# A minibinder interface on a RelE/ParE family toxin

The target is a RelE/ParE family toxin from a type II toxin-antitoxin system of Actinomycetes. Its site combines a strand near the N-terminus with a helical surface bearing aromatic, aliphatic and charged side chains.

Target sequence: MPERQIRFPEQAWQQVEALPQRLRWTVQRAIFHLLDEPVPTLADPFPPGDPLPGAYELHLPADGVTIWYVVTPHDGNEVISIQLVRVDT

Starting minibinder, 68 residues: MLKILLFIDDKPYEIDLDEESLRKISFNRGNEIKFAVKVGNDYYIKQVPASNDPKELYRRLIEKIKKI

The two are predicted to dock like this:
Amino acid sequence: MPERQIRFPEQAWQQVEALPQRLRWTVQRAIFHLLDEPVPTLADPFPPGDPLPGAYELHLPADGVTIWYVVTPHDGNEVISIQLVRVDT
Amino acid sequence: MLKILLFIDDKPYEIDLDEESLRKISFNRGNEIKFAVKVGNDYYIKQVPASNDPKELYRRLIEKIKKI
């Protein structure tokens, strides 16, 4: 049974920690859900038009947040690498 | 002297990863416990089955960290 883990480069970790508390909890829950469902309904292949293998953009439209991440295999498991957390204005 | 973050009710708690520190934390929510550990410049988040036994929870955490 494959296992999943989330990898946060330090920059992406800091982006989440810098969010206002309300957004941080929402983003944290959305990211944690990827451990159970790596390509949820609100995730689109990324970039649009010519997506990279395993690259997705998760949309939280009610909060104006977009999360770019990549799902890669690792020793029979999956690693979900959070590349960018963007807050739309 | 490894430090990890445990997420209890979605709140992070930084602890030393040892049995004594695990005994001090109440674990009575849900089926899985999410945790984060820093390796190099990256943070890794994984989950382990919940356990009321600090010794068993320690073993489960160590096993998951070794597979990073």

None of these binders has been made or assayed, so all structures and binding outcomes are computed.

Initially, the binder's fourth strand pairs with the target strand, while its first and third strands reach target Trp13 and Phe32. Each step applies mutations to the parent sequence, meaning the best binder so far.

## The paired strands and the helical surface

Step 1 introduces Phe7Ile/Lys38Arg/Tyr44Lys/Ile45Gln, which on this prediction would make binding much weaker. The variant cannot be placed reliably on the target. In the parent sequence, Ile45 rests against target Ile6, Phe8, Trp13 and Phe32, and binder Tyr44 lies along target Arg7. A polar amide in that hydrophobic patch and a lysine beside the arginine are both plausible liabilities.

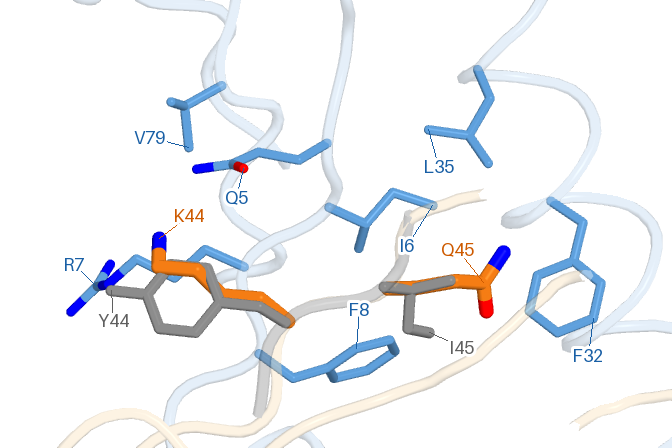
Ile45Gln and Tyr44Lys are overlaid on the parent pose near target Ile6, Arg7, Phe8 and Phe32, with old side chains gray, new ones orange and target residues blue. These views use one predicted model apiece and draw its polar contacts as dashes; some don't hold up in repeat predictions, and the text doesn't count them.

In step 2, the predicted outcome for Phe7Leu/Lys11Glu/Lys67Arg against the parent sequence is a wash. Binder Leu7, on the first strand, keeps the contact with target Phe32 and exchanges target Gln28 for Trp25. Binder Glu11 only grazes the tryptophan that lysine rested on, and Arg67 has no stable partner. An aromatic ring appears dispensable at position 7.

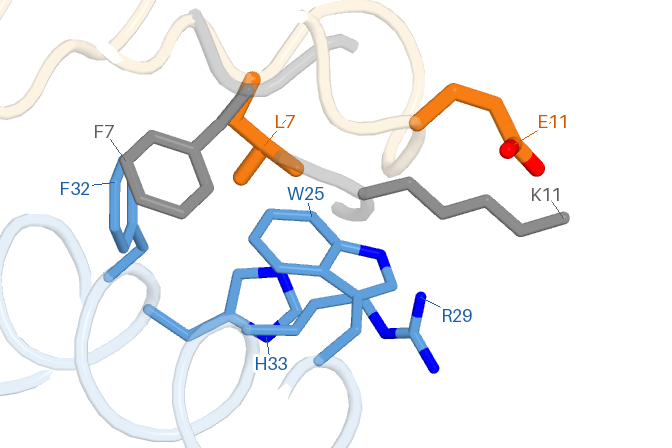
Phe7Leu and Lys11Glu appear near target Trp25 and Phe32, with the parent overlaid on the new pose.

In step 3, Asp10Glu/Lys34His/Lys46Glu/Gln47Val makes the modelled interaction weaker than that of the parent sequence. Binder Glu10 gains a salt bridge to target Arg29, and binder Glu46 still hydrogen-bonds to target Gln5. On the binder's third strand, His34 keeps target Phe32 but loses Leu35, which binder Val47 only brushes. Histidine's shorter reach may contribute, though its effect is not isolated.

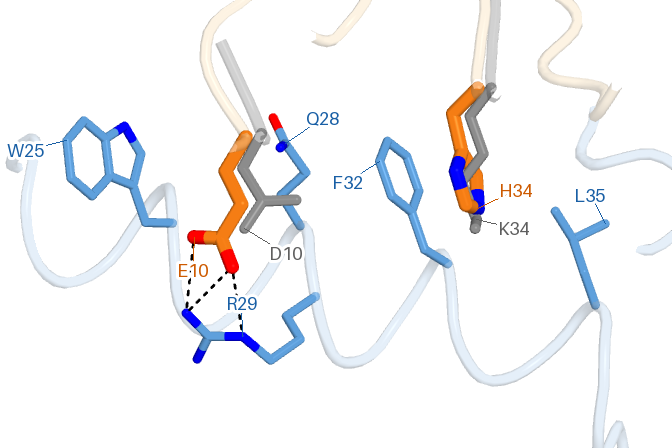
Asp10Glu and Lys34His are shown with target Gln28, Arg29, Phe32 and Leu35.

The step 4 binder, carrying Phe7Leu/Lys11Glu/Lys46Arg, shows essentially no change in predicted affinity. Its Leu7 meets target Arg29 and Phe32, while its Glu11 leaves target Trp25. Binder Arg46 stays against target Gln5 without the former hydrogen bond, suggesting that this bond matters little. The starting design remains the parent sequence.

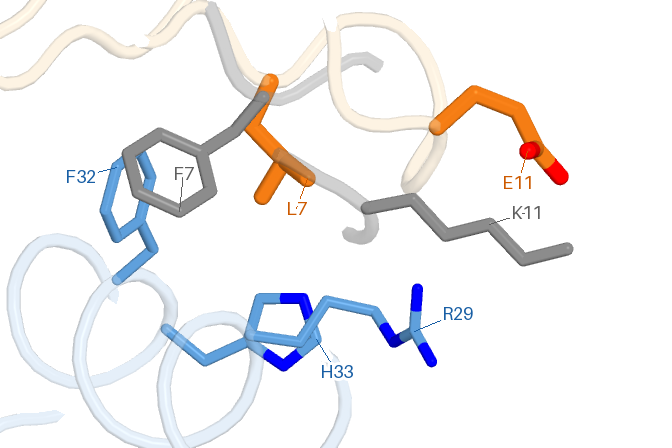
Phe7Leu and Lys11Glu are drawn with target Arg29, Phe32 and His33, with the parent superposed on the new pose.

In step 5, Phe7Leu/Ala36Met/Tyr43Arg is predicted to make the design bind better, and it becomes the parent sequence. Binder Ala36 reaches only target Trp13, whereas the longer methionine spans Trp13 and Phe32. Binder Arg43 preserves tyrosine's backbone hydrogen bond to target Phe8 and its contact with Trp13, and adds a salt bridge to target Glu10. Arginine can do both because its charge sits at the end of an aliphatic stem.

Elsewhere, binder Asp10 shifts from target Gln28 to Arg29 and His33, and binder Asn41 loses its backbone bond to target Glu10. Since Phe7Leu also occurs in neutral variants, positions 36 and 43 are the likelier sources of the gain.

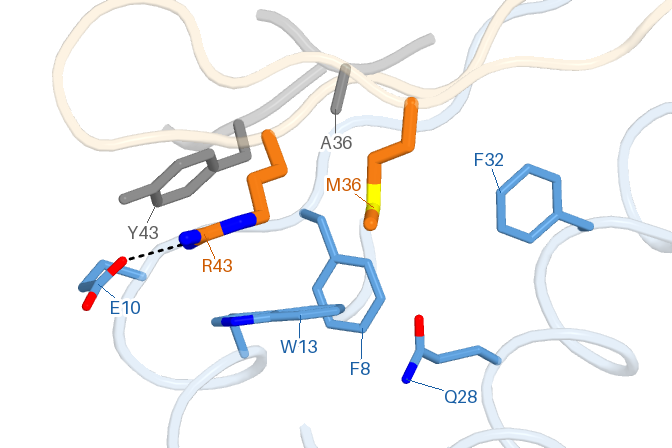
Tyr43Arg and Ala36Met are shown among target Phe8, Glu10, Trp13 and Phe32.

In step 6, Lys34Arg/Lys46Arg/Ile68Asp would seem to leave computed affinity much lower. Binder Arg34 keeps the parent's salt bridge to target Asp36, but hydrogen-bonds to the backbone of target Phe32 instead of packing against that residue. Binder Arg46 engages target Gln5, and binder Asp68 has no lasting target contact. These changes do not readily explain so large a loss, and a charge replacing Ile68 might also disturb the binder's own fold.

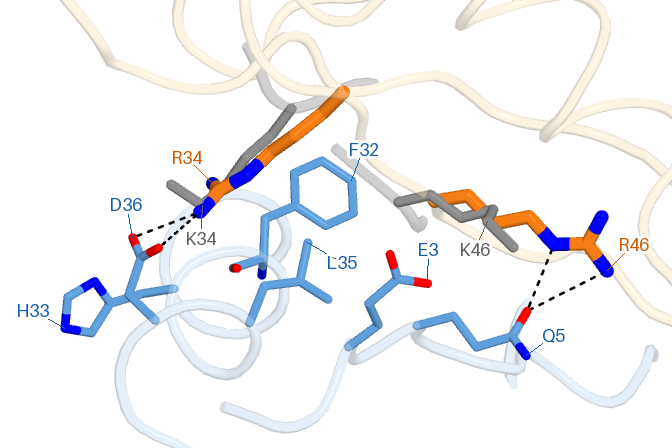
Lys34Arg and Lys46Arg appear with target Gln5, Phe32, Leu35 and Asp36.

## The second strand and the periphery

Step 7 introduces Met1Ser/Pro12Phe/Glu14Asp/Asn41Lys, which on this prediction would strengthen binding, and all four mutations are carried forward. On the binder's second strand, Pro12 contacts only target Trp25, while phenylalanine extends across target Trp25, Gln28, Arg29 and Phe32. A broad ring suits this surface of aromatic groups and long side-chain stems. Binder positions 1 and 14 stay off the target and position 41 remains marginal, so Phe12 is the probable contributor, although it is not tested alone.

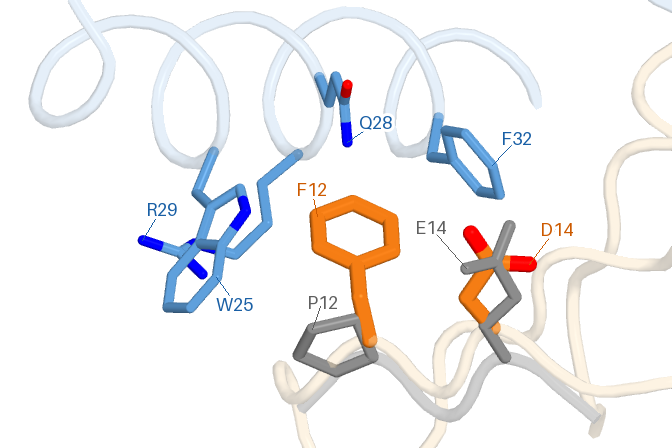
Pro12Phe and Glu14Asp are shown with target Trp25, Gln28, Arg29 and Phe32.

In step 8, the computed outcome for Asp18Thr/Asn28Lys/Lys38Leu/Gln47Ser is about even with the new parent sequence. The short binder Ser47 largely gives up glutamine's contact with target Leu35, and binder Leu38 loses a faint approach to target Glu10. Neither contact seems important, and the loop mutations lie outside the interface.

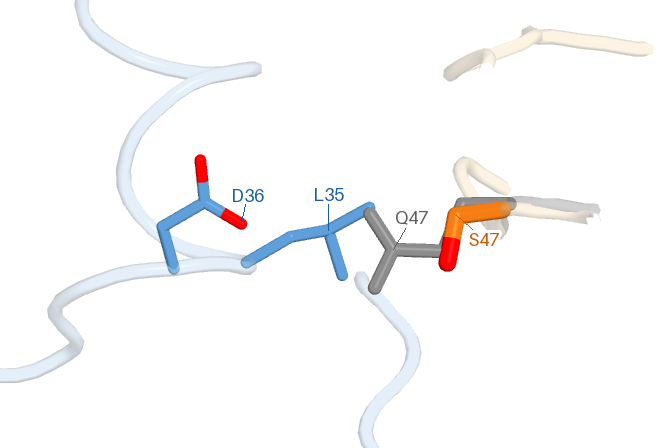
Gln47Ser is drawn beside target Leu35 and Asp36.

In step 9, Lys3Arg/Ser21Asn/Leu61Ile makes the predicted interaction neither appreciably stronger nor weaker. These conservative mutations sit in the binder's first strand and its helices, and none engages the target before or after.

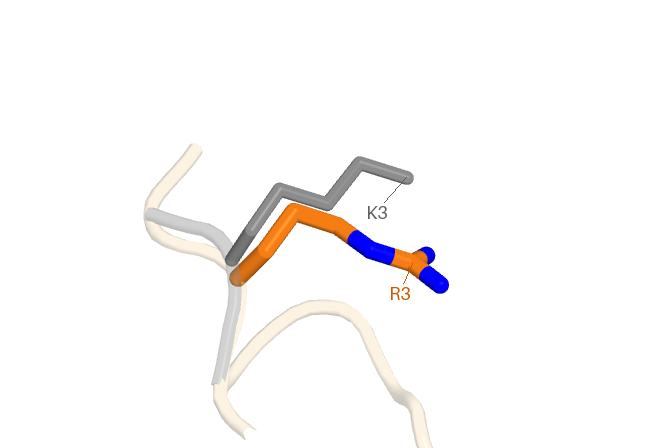
Lys3Arg is shown with no target residue near enough to draw.

## The sheet face and its edges

The step 10 binder, carrying Leu5Gln/Ile45Leu/Lys64His, shows about the same predicted affinity as the parent sequence. Its Leu45 keeps the backbone bond to target Ile6 and the packing against Ile6, Phe8 and Phe32, exchanging target Leu35 for Ile31. Binder Gln5 trades contact with target Phe32 for a hydrogen bond to target Gln28, and binder His64 drops the salt bridge to target Glu3. The hydrophobic patch appears to accept either branched side chain at position 45.

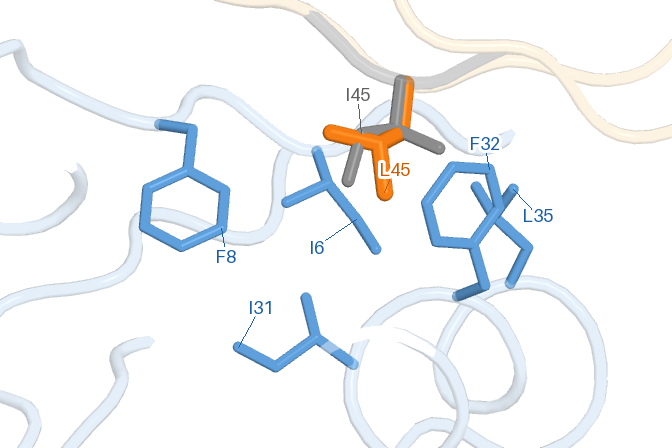
Ile45Leu is shown among target Ile6, Phe8, Ile31, Phe32 and Leu35.

With Leu7Phe/Asp14Pro/Lys38Leu in step 11, the design is expected to bind much as before. The restored binder Phe7 adds target His33 to its contacts with Arg29 and Phe32. Meanwhile, binder Leu5 leaves target Phe32 and binder Asp10 loses its backbone bond to target Arg29, possibly offsetting the addition. Binder Pro14 and Leu38 remain clear of the target.

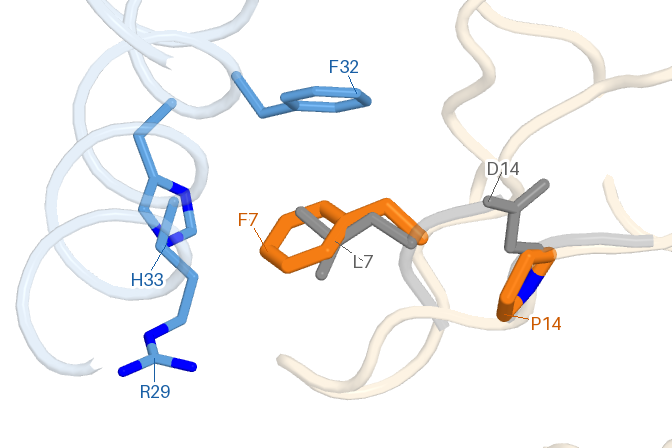
Leu7Phe and Asp14Pro appear with target Arg29, Phe32 and His33.

In step 12, Asp18Thr/Ser21Asn/Glu32Thr/Gln47Ser appears to leave modelled affinity about where it was. Binder Ser47 again loosens the contact with target Leu35, and the other mutated residues have no regular target partner. This agrees with step 8 that position 47 does not need glutamine.

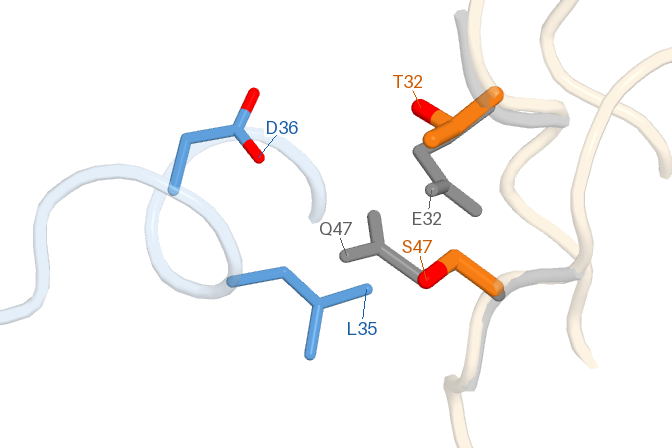
Gln47Ser and Glu32Thr are drawn with target Leu35 and Asp36.

Step 13 changes the fourth strand with Arg43Ile/Tyr44His/Ile45Met, which on this prediction would weaken binding greatly. The backbone pairing survives, binder His44 still lies on target Arg7, and binder Met45 contacts the same residues as leucine does in step 10. Binder Ile43 packs against target Phe8 and Trp13 but cannot form the salt bridge to Glu10. That missing charge pair and methionine's greater flexibility are possible causes, alongside the lost bond between binder Asp10 and target His33.

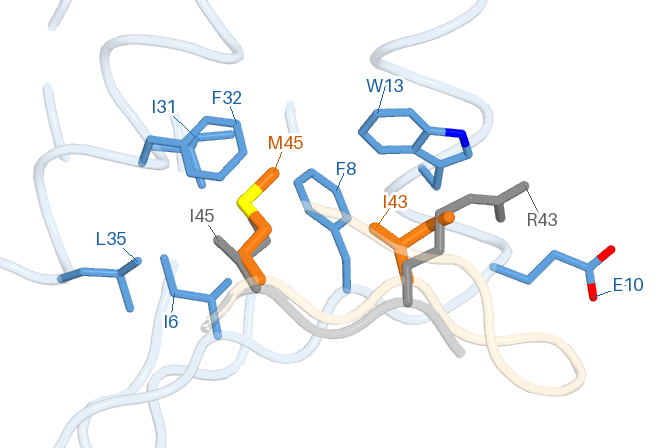
Ile45Met and Arg43Ile are shown with target Ile6, Phe8, Glu10, Trp13 and Phe32.

In step 14, the predicted result of Leu7Phe/Asn28Met/Lys41Gly is neither a clear gain nor a clear loss. Binder Phe7 reaches target His33, with the same losses at binder Leu5 and Asp10 as in step 11. Binder Met28 is off the interface, and Gly41 only skims target Glu10, suggesting that the lysine it replaces contributes little.

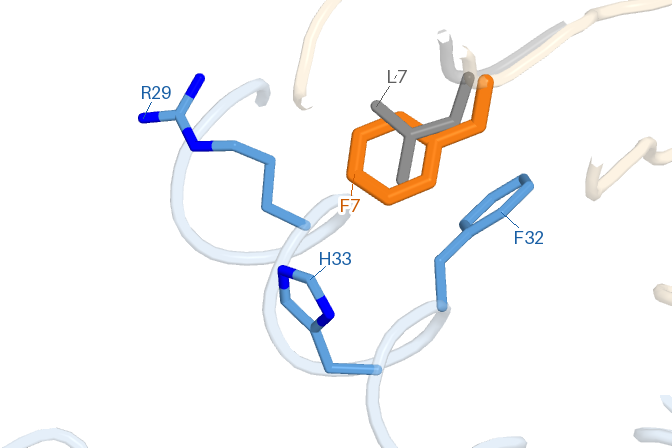
Leu7Phe is drawn beside target Arg29, Phe32 and His33.

## The loops and neighbouring strands

In step 15, Asp10Leu/Lys34Leu/Lys46Asn makes the computed interaction far weaker than that of the parent sequence. Binder Leu10 lacks aspartate's hydrogen bonds to target Arg29 and His33. Binder Leu34 keeps target Phe32 but loses Leu35 and the salt bridge to Asp36, while binder Asn46 still bonds to target Gln5. Binder Phe12 also slips off target Trp25 and Gln28. Nonpolar contact seems a poor substitute for the polar interactions at these edges.

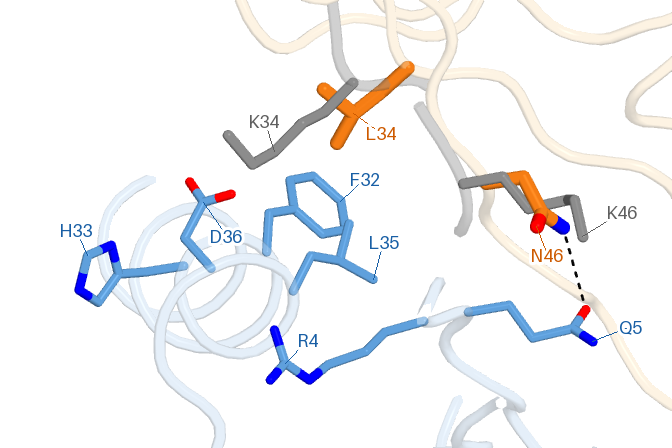
Lys34Leu and Lys46Asn appear with target Gln5, Phe32, Leu35 and Asp36.

The step 16 binder, carrying Phe12Tyr/Met36Gln/Asp42Asn/Ile45Leu, shows a large loss of predicted affinity. Its Tyr12 no longer covers target Gln28 and Arg29, its Gln36 loses target Phe32, and its uncharged Asn42 gives up the salt bridge to target Arg7. Because Ile45Leu is tolerated in step 10, the likelier causes are added polarity on the aromatic surface and the missing charge, though they cannot be separated.

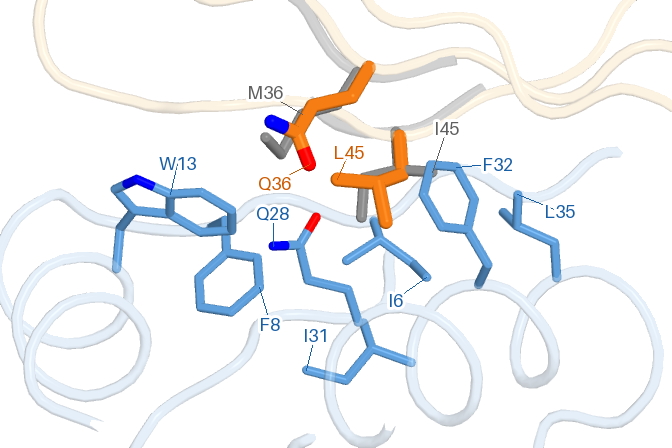
Ile45Leu and Met36Gln are shown among target Ile6, Phe8, Trp13 and Phe32.

In step 17, Phe12Met/Lys38Arg/Ile45Arg is predicted to make the design bind far worse. No dependable bound arrangement emerges, so the new contacts are unknown. In the parent pose, binder Arg45 would push a charge among target Ile6, Phe8 and Phe32, and binder Met12 would remove a broad aromatic contact. The result resembles step 1, although both variants also carry Lys38Arg, at a position with only marginal contact.

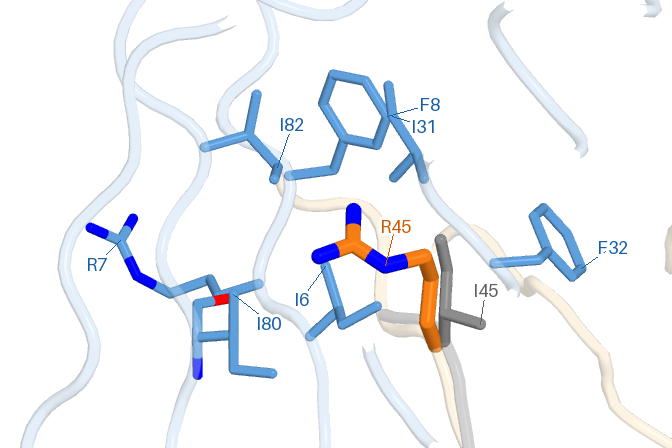
Ile45Arg is overlaid on the parent pose near target Ile6, Phe8, Ile31 and Phe32.

In step 18, Leu7Val/Asp10Tyr/Lys41Arg would seem to leave predicted affinity lower. The smaller binder Val7 keeps target Phe32 but loses Arg29, and binder Tyr10 forfeits the hydrogen bonds to target Arg29 and His33. A new salt bridge from binder Arg41 to target Glu10 apparently does not compensate.

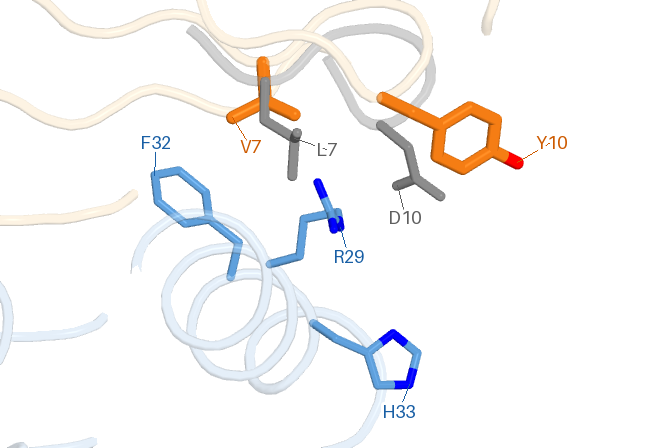
Leu7Val and Asp10Tyr are drawn with target Arg29, Phe32 and His33.

Step 19 introduces Asp9Ser/Lys11Glu/Ser21Asn, which on this prediction would make little difference to binding. Although binder positions 9 and 11 flank Asp10, none of the mutated residues holds a target contact in either design, consistent with the tolerance of altered charge here.

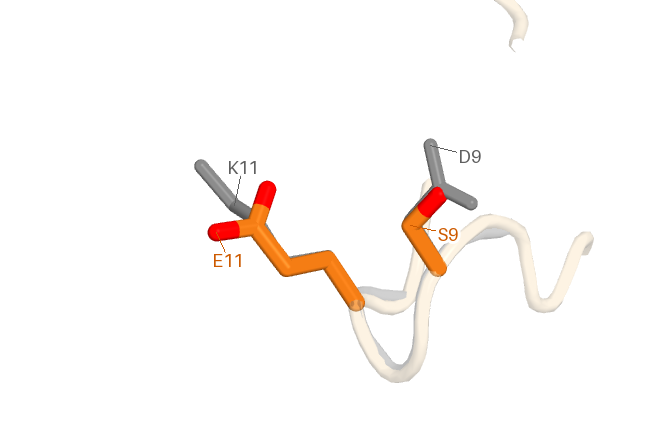
Asp9Ser and Lys11Glu are shown with no target residue within drawing distance.

## The interface as a whole

The best design by prediction is that of step 7. It combines Phe7Leu/Ala36Met/Tyr43Arg with Met1Ser/Pro12Phe/Glu14Asp/Asn41Lys, has a confidently modelled interface, and is expected to bind better than the starting design.

Final sequence: SLKILLLIDDKFYDIDLDEESLRKISFNRGNEIKFMVKVGKDRYIKQVPASNDPKELYRRLIEKIKKI

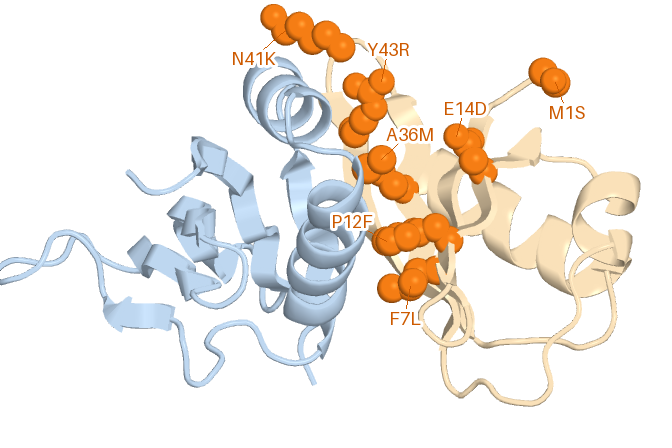
The final complex shows the target in pale blue and the binder in pale orange, with side chains that differ from the start as orange spheres.

The predictions favor a binder that pairs its backbone at positions 43 and 45 with target Phe8 and Ile6, and surrounds target Phe32 with nonpolar side chains. The preferred binder residues are isoleucine or possibly leucine at 45, methionine at 36, phenylalanine at 12, and leucine or phenylalanine at 7. Around this core, they favor matched polar partners: binder Arg43 with target Glu10, binder Asp42 with target Arg7, binder Lys34 with target Asp36, and binder Asp10 with target Arg29 and His33.

They disfavor polar or charged residues at binder position 45, and variants that replace Asp10, Lys34 or Tyr44, or give up Phe12, Met36, Asp42 or Arg43. Because the mutations come in groups, each of these preferences is an inference. Most changes away from the interface offer no predicted benefit.